Interviewer: The target is a MerR family transcriptional regulator from Pedobacter.

Target sequence: METEHLVPLEIFCLYNEVEISFIYRLHEFGIVNVFKIAQQDYLLKDELADLEKMIRLHQELEINLEGLHAIKGLLEQIAILKIELKMPITAIFPDLILHN

Starting minibinder: NLAKKIKAKKAYNKRLADEWIRAENKYLKKRDKIEEKAGGNLDPEDEEKLQALAKEQEKNRKKYRKEIKEGHKELRKLKKAYKKEKKKKGKKR

Co-folded model of the target and the binder:
């Protein structure tokens, strides 16, 4: 197991001044992954940027958990589309070249 | 002055957080090595090692938790003072 990608949930909550219970609710909604190792909770480092955005949206715009879940889904779709736009057309639509 | 103190305190708090993260990852690596070697069959010596690692890491957590809470409290005080100083200078200009 590669632990260099893990951040303790406690330090994240202390640093961002958020309640741990809110992170657990985000986890229940599938918005963030929480890993339990030896009775301690950890977050994935790669998920922290999006998590911080979700926290700001909740705190500053009062977007509820259902709204955050929808926003996460849209952000994921945008990320996929960005990857597809940077790939050559033949990598995205292989059949397109074959019909010509 | 106050802006410089705020920047320095932010950097200090960031360093503490990074040290806690590194210590935690080091603890998890040591834990993982012991469990991998045992293959799910921990003898009493291995269990004693894991308990000692957990106790040591809990000491680290208590230390960092205290220092980071104190650092954030001090940072809030500095930011509040900076806002008051900025309002006074803005009124006179």
């Amino acid at each position: 197991m590669e632990t260099e990608h893990l951040v303790p949930l406690e330090i994240f909550c202390l640093y961002n001044e958020v309640e741990i219970s809110f992170i657990y609710r985000l986890h229940e909604f599938g918005i963030v992954n929480v890993f339990k190792i030896a009775q301690q909770d950890y977050l994935l480092k790669d998920e922290l940027a999006d998590l911080e955005k979700m926290i700001r949206l909740h705190q500053e715009l009062e977007i509820n958990l259902e709204g955050l879940h929808a926003i996460k889904g849209l952000l994921e779709q945008i990320a996929i589309l960005k990857i597809e736009l940077k790939m050559p057309i033949t990598a995205i639509f292989p059949d397109l070249i074959l019909h010509n | 002055n106050l802006a410089k103190k705020i920047k320095a305190k932010k950097a200090y708090n960031k360093r503490l957080a990074d040290e806690w993260i590194r210590a935690e990852n080091k603890y998890l690596k040591k834990r993982d090595k012991i469990e991998e070697k045992a293959g799910g069959n921990l003898d009493p010596e291995d269990e004693e090692k894991l308990q000692a690692l957990a106790k040591e890491q809990e000491k680290n957590r208590k230390k960092y938790r205290k220092e980071i809470k104190e650092g954030h409290k001090e940072l809030r005080k500095l930011k509040k003072a900076y806002k008051k100083e900025k309002k006074k200078k803005g009124k006179k200009r």

Every structure and outcome discussed here is a computed prediction, not a measurement. What happens in the first step, K14Y/L28V?

Designer: The pair is predicted to impair binding, so the starting design remains the current lead. Both edits are in the binder's first helix. L28 rests against the target's T3, I37 and Y42, and the shorter valine no longer reaches Y42. Position 14 only grazes the target's Y15 with either side chain, which makes the lost reach the likelier cause.

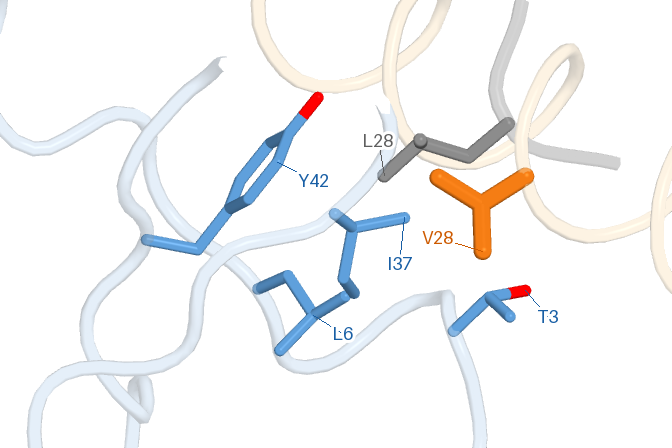
L28V beside the target's T3, I37 and Y42, with the old side chain in gray, the new one in orange and target residues in blue. Only one of the repeated predictions is pictured each time, with dashes for its possible hydrogen bonds; only those that persist from model to model count as bonds in the text.

Interviewer: What about A17E/E24K/R61S?

Designer: That is a far poorer predicted binder, and it is dropped. Originally, A17 touches the target's I11, E24 meets its P8 and hydrogen-bonds to its Y42, and R61, in the second helix, lies against its Q40. The variant cannot be placed reliably on the target, so there are no new contacts to compare and no single edit to blame.

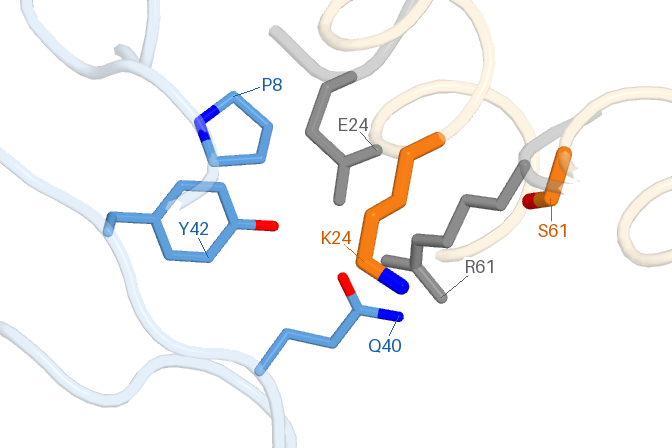
E24K and R61S with the target's P8, Q40 and Y42.

Interviewer: And H72N/E74K/K86R, all in the second helix?

Designer: These are predicted to be advantageous and give us a new lead. H72 leans on the target's Y15, whereas asparagine hydrogen-bonds to the backbone of its L14 and touches its E17. A small amide is well suited to pairing with exposed backbone. Positions 74 and 86 stay off the target, so H72N is the plausible contributor, though it is not tested alone.

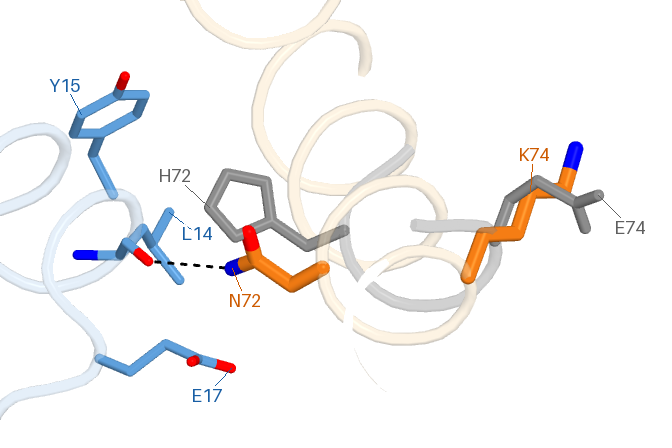
H72N and E74K with the target's L14, Y15 and E17.

Interviewer: Where does D32L/K62A take us?

Designer: To a better predicted binder, which becomes the current lead. In the first helix, D32 hardly reaches the target's M1, while leucine settles against it, probably a better partner for methionine than a charged group. Position 62 has no lasting contact either way. Elsewhere, the binder's I21 adds contacts with the target's P8 and I11, A17 shifts to the target's Y15, and E24 loses its hold on the target's Y42.

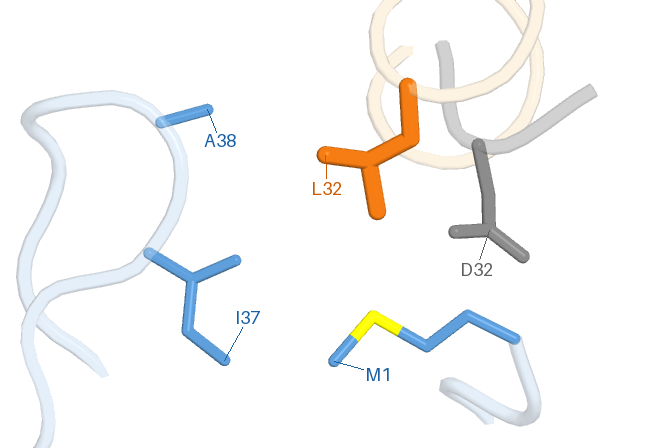
D32L with the target's M1, I37 and A38.

Interviewer: How does K14A/E24Y/N25S fare?

Designer: It is predicted to be tolerated, without displacing the current lead. Tyrosine at 24 keeps the contact with the target's P8 and restores a hydrogen bond to its Y42. Serine, like N25, hydrogen-bonds to the target's T3, and alanine at 14 still touches its Y15. However, the binder's W20 loses the target's E10 and L14, so gains and losses may cancel.

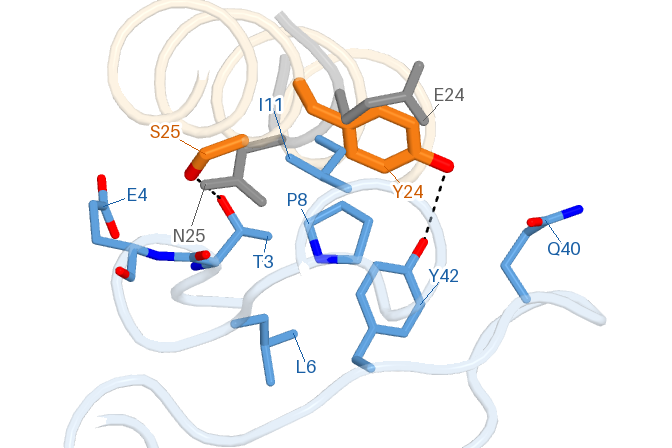
N25S and E24Y with the target's T3, P8 and Y42.

Interviewer: What comes of N13W/K14Y/I21F?

Designer: It is predicted to be severely damaging, and is discarded. I21, in the first helix, nestles among the target's V7, P8 and I11. Phenylalanine keeps V7 but trades the other two for E4 and L6, suggesting that the ring is too large for this nonpolar spot. Tryptophan at 13 retains the target's Y15 while tyrosine at 14 loses it, and either could share the blame.

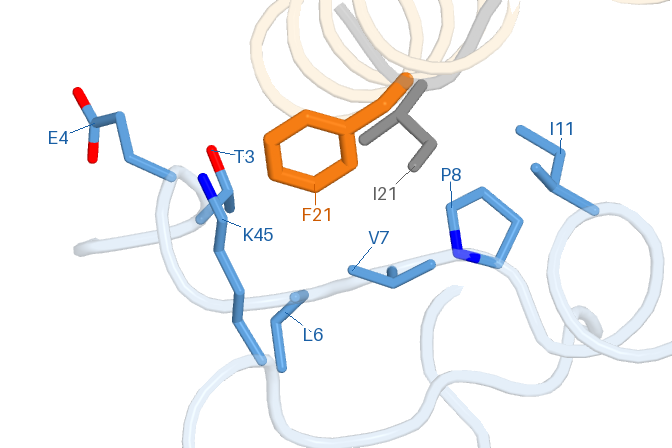
I21F with the target's E4, L6, V7, P8 and I11.

Interviewer: And W20F/E24T/K29N?

Designer: Predicted binding is impaired, so the current lead stands. W20 spans E10, I11 and L14 on the target's helix, while the smaller phenylalanine covers only I11 and the nearby P8. The binder's I21 also loses two partners. Threonine at 24 adds a contact with the target's Y42, and asparagine at 29 hydrogen-bonds to its T3, so I suspect the loss of tryptophan's broad ring.

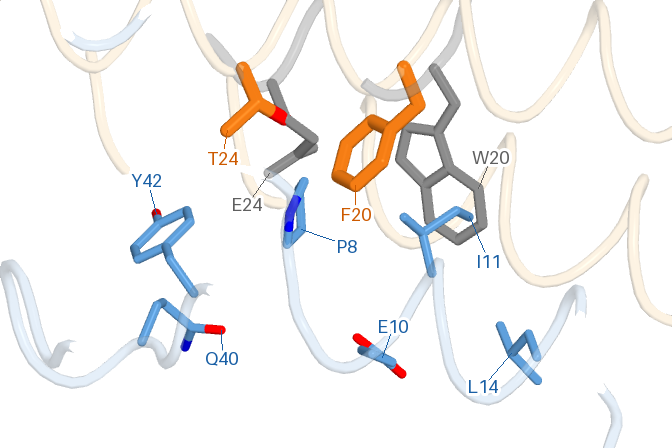
W20F and E24T with the target's P8, E10, I11, L14 and Y42.

Interviewer: What does I21V/K29Y do?

Designer: Predicted binding is essentially unchanged, and neither edit is kept. Valine, branched like isoleucine but a carbon smaller, still meets the target's V7, P8 and I11. Tyrosine at 29 swaps lysine's contact with the target's T3 for one with its M1, apparently an even trade.

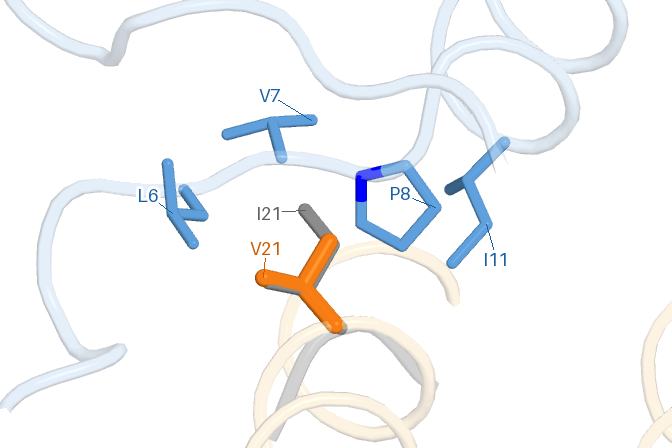
I21V with the target's V7, P8 and I11.

Interviewer: How about K10R/L32I?

Designer: Both together are predicted to be tolerated, and the current lead stays. Position 10, early in the first helix, only brushes the target's Y15 as lysine or arginine. Isoleucine at 32 covers the target's M1 as leucine does, so the exact branching seems unimportant there.

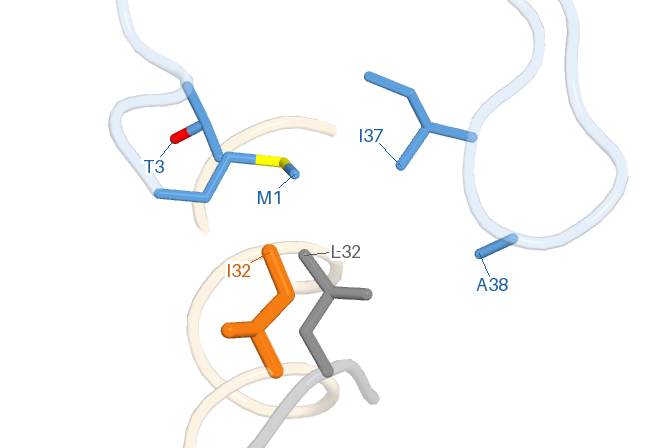
L32I with the target's M1 and T3.

Interviewer: What is the outcome of L28D/Q57H?

Designer: A poorer predicted binder, which we leave behind. Aspartate scarcely reaches the target's T3 and Y42, where leucine makes solid contact. A short, charged side chain is probably a poor cover for those surfaces. Histidine at 57, in the second helix, also gives up a faint contact with the target's Q40.

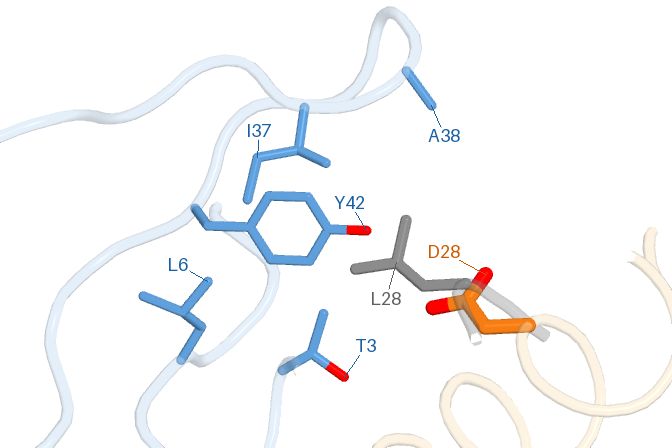
L28D with the target's T3, I37 and Y42.

Interviewer: Next is N25L/K29N/I68L.

Designer: This set is predicted to improve binding, and it becomes the current lead. Leucine at 25 gives up a hydrogen bond to the backbone of the target's T3 but lies against both T3 and L6. Asparagine at 29 adds its own hydrogen bond to T3. In the second helix, leucine at 68 extends from the target's L14 to its Y15. More nonpolar coverage with a polar anchor retained may explain the gain, but the three edits cannot be separated.

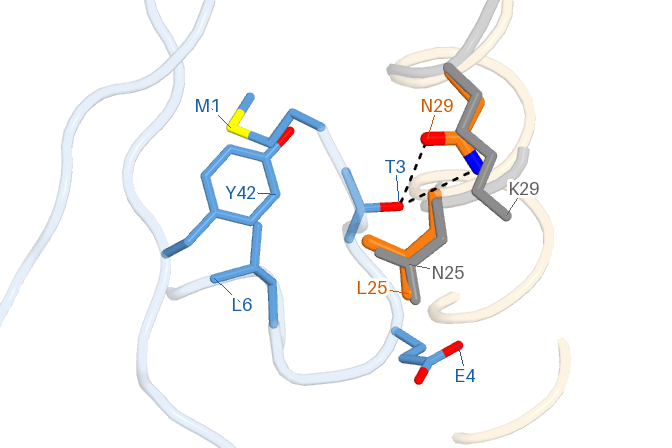
N25L and K29N with the target's T3 and L6.

Interviewer: And E24R/L28K/N29D?

Designer: The combination is predicted to be damaging and is not adopted. Arginine at 24 gains a salt bridge to the target's E10 and a hydrogen bond to its Q40, and lysine at 28 touches its T3, I37 and Y42. But aspartate at 29 loses the hydrogen bond to T3, and the binder's L25 slips off the target's L6. Those losses, or the cost of tucking a charge into leucine's place, may outweigh the added contacts.

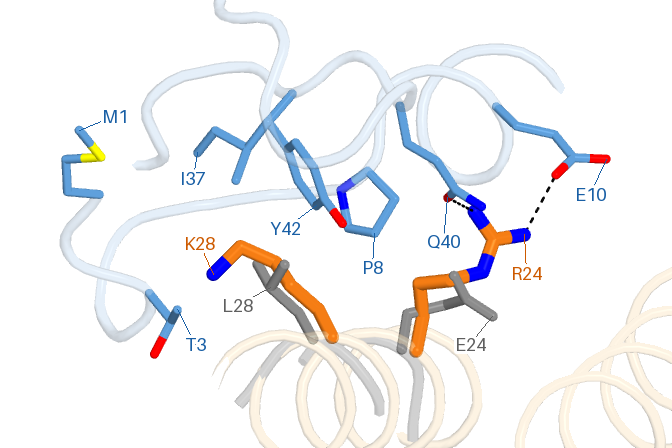
L28K and E24R with the target's E10, I37, Q40 and Y42.

Interviewer: What happens with A17V/R65Q?

Designer: It is predicted to be neutral, so we keep the current lead. Valine at 17 touches the target's Y15 just as alanine does. In the second helix, glutamine at 65 loses arginine's salt bridge to the target's E10 and rests on its L14 instead. The binder's R61 picks up that salt bridge, which may cushion the change.

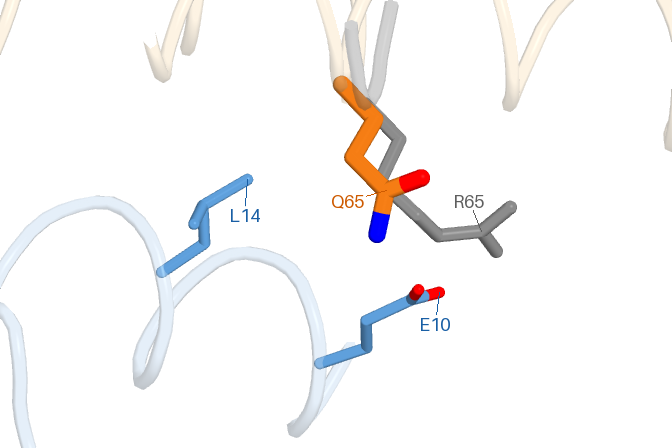
R65Q with the target's E10 and L14.

Interviewer: And A17E/I21V?

Designer: The pair is predicted to be tolerated, with no change of lead. Valine again keeps all three target partners of I21, and the binder's new glutamate still lies against the target's Y15. This hints that A17E is not the main trouble in the second step, although the surrounding design has since changed.

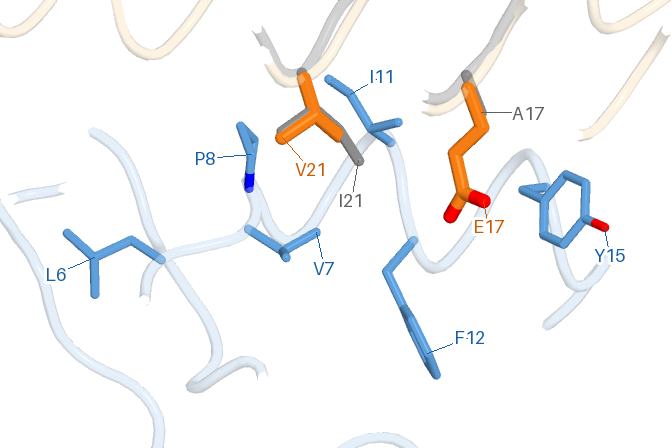
I21V and A17E with the target's V7, P8, I11 and Y15.

Interviewer: How does K14I/W20Y/I21L turn out?

Designer: It is predicted to impair binding sharply, and is set aside. Tyrosine at 20 hydrogen-bonds to the target's E10 and keeps its I11, but loses its L14. Leucine at 21 loses I11, despite being the same size as isoleucine, so shape may matter there. Position 14 still touches the target's Y15, which points toward the other two edits without telling them apart.

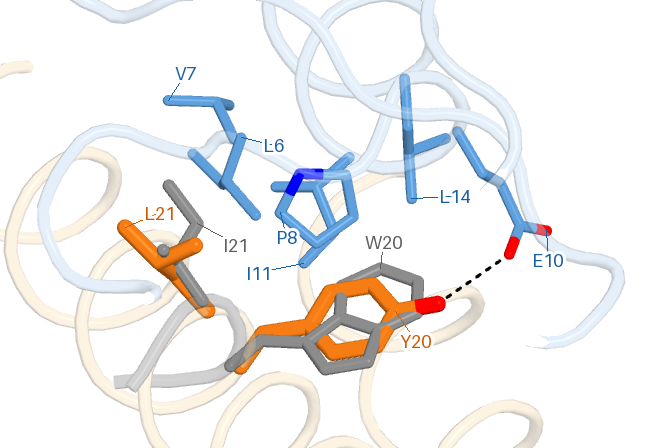
I21L and W20Y with the target's V7, P8, E10, I11 and L14.

Interviewer: What about N13H/K14R/A17V?

Designer: Predicted binding stays about level, and the current lead is retained. All three sit in the first helix around the target's Y15. Histidine and valine preserve their contacts with it, while arginine only skims it. This edge of the interface seems to accept varied side chains.

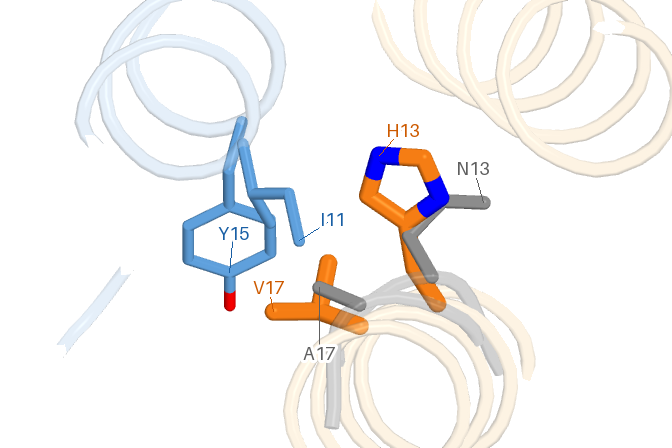
A17V and N13H with the target's I11 and Y15.

Interviewer: And L53I/R61K, in the second helix?

Designer: They are predicted to be tolerated but are not carried forward. Position 53 stays clear of the target with either residue. Lysine at 61 maintains arginine's hydrogen bond to the target's Q40, as another long, positively charged donor reasonably could.

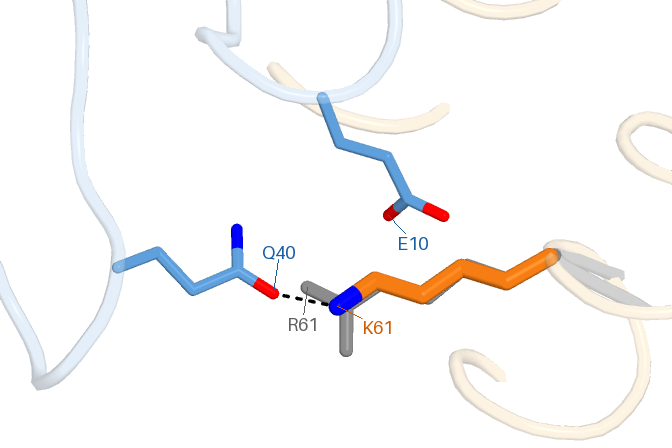
R61K with the target's E10 and Q40.

Interviewer: What does L25Y/L28A give?

Designer: A poorer predicted binder, so the current lead holds. Alanine at 28 loses both the target's T3 and Y42. Tyrosine at 25 exchanges leucine's nonpolar contacts for a contact with the target's E4 and a hydrogen bond to its L6 backbone. The binder's N29 also lets go of T3, so the whole grip around that residue appears to loosen.

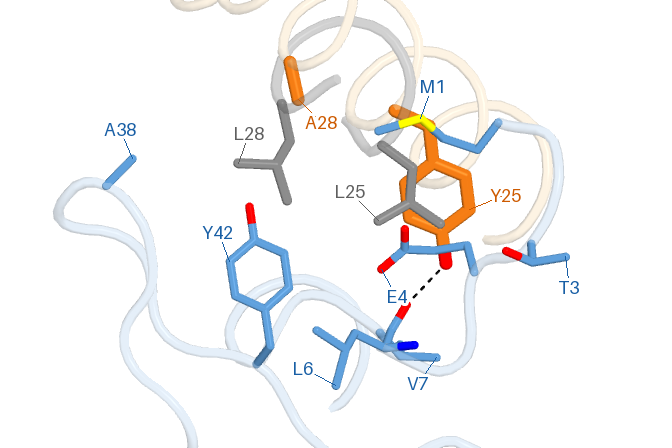
L25Y and L28A with the target's T3, E4, L6 and Y42.

Interviewer: And L28Q/N72R?

Designer: That pair is predicted to be highly damaging and is rejected. Glutamine at 28 hydrogen-bonds to the target's Y42 but gives up leucine's close fit against it and T3, while the binder's L25 and N29 lose contacts too. Arginine at 72 still touches the target's E17 but lacks the hydrogen bond to its L14 backbone. Weakening two separate patches may explain the size of the drop.

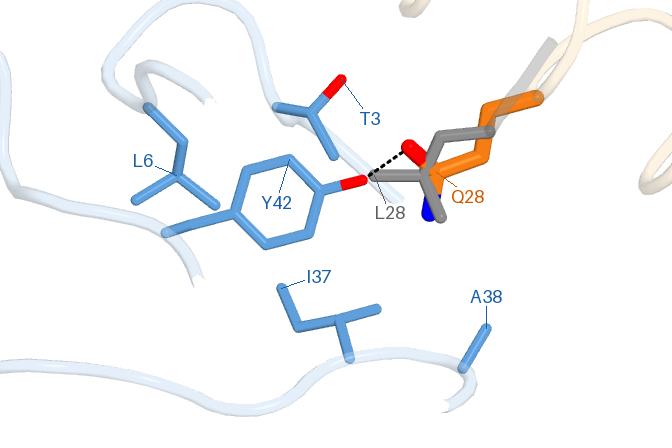
L28Q with the target's T3 and Y42.

Interviewer: Which design comes out best overall?

Designer: The lead from the eleventh step, carrying N25L/K29N/D32L/K62A/I68L/H72N/E74K/K86R. It is a far better predicted binder than the start, and its interface is modelled with confidence.

Final sequence: NLAKKIKAKKAYNKRLADEWIRAELKYLNKRLKIEEKAGGNLDPEDEEKLQALAKEQEKNRAKYRKELKEGNKKLRKLKKAYKKERKKKGKKR

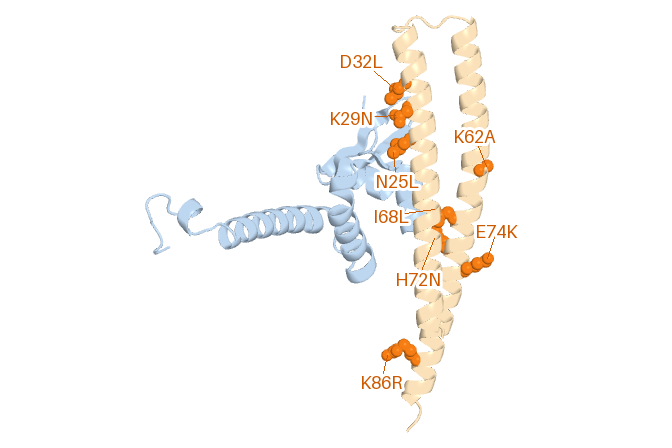
The final complex, with the target in pale blue, the binder in pale orange and side chains that differ from the start as orange spheres.

Interviewer: So what does this target want from a binder?

Designer: The predictions favor a largely nonpolar stripe along the first helix. Tryptophan at 20 spans the target's E10, I11 and L14, and isoleucine or valine at 21 fits its V7, P8 and I11. Leucines at 25 and 28 cover its T3, L6 and Y42, and leucine or isoleucine at 32 covers its M1. From the second helix, leucine at 68 meets the target's L14 and Y15.

Around that stripe, they favor asparagines at 29 and 72, hydrogen-bonding to the target's T3 and its L14 backbone. Arginine or lysine at 61 serves the target's Q40, and the binder's R65 and R76 pair with the target's E10 and E17, though R65 appears replaceable. Binder positions 13, 14 and 17 allow some variety.

The predictions argue against smaller rings at 20, phenylalanine or leucine at 21, a positive charge at 24, and shorter or polar replacements for L28. Each of those appears only alongside other edits, so the cautions are inferences, but new hydrogen bonds repeatedly fail to make up for lost nonpolar fit at 20 and 28.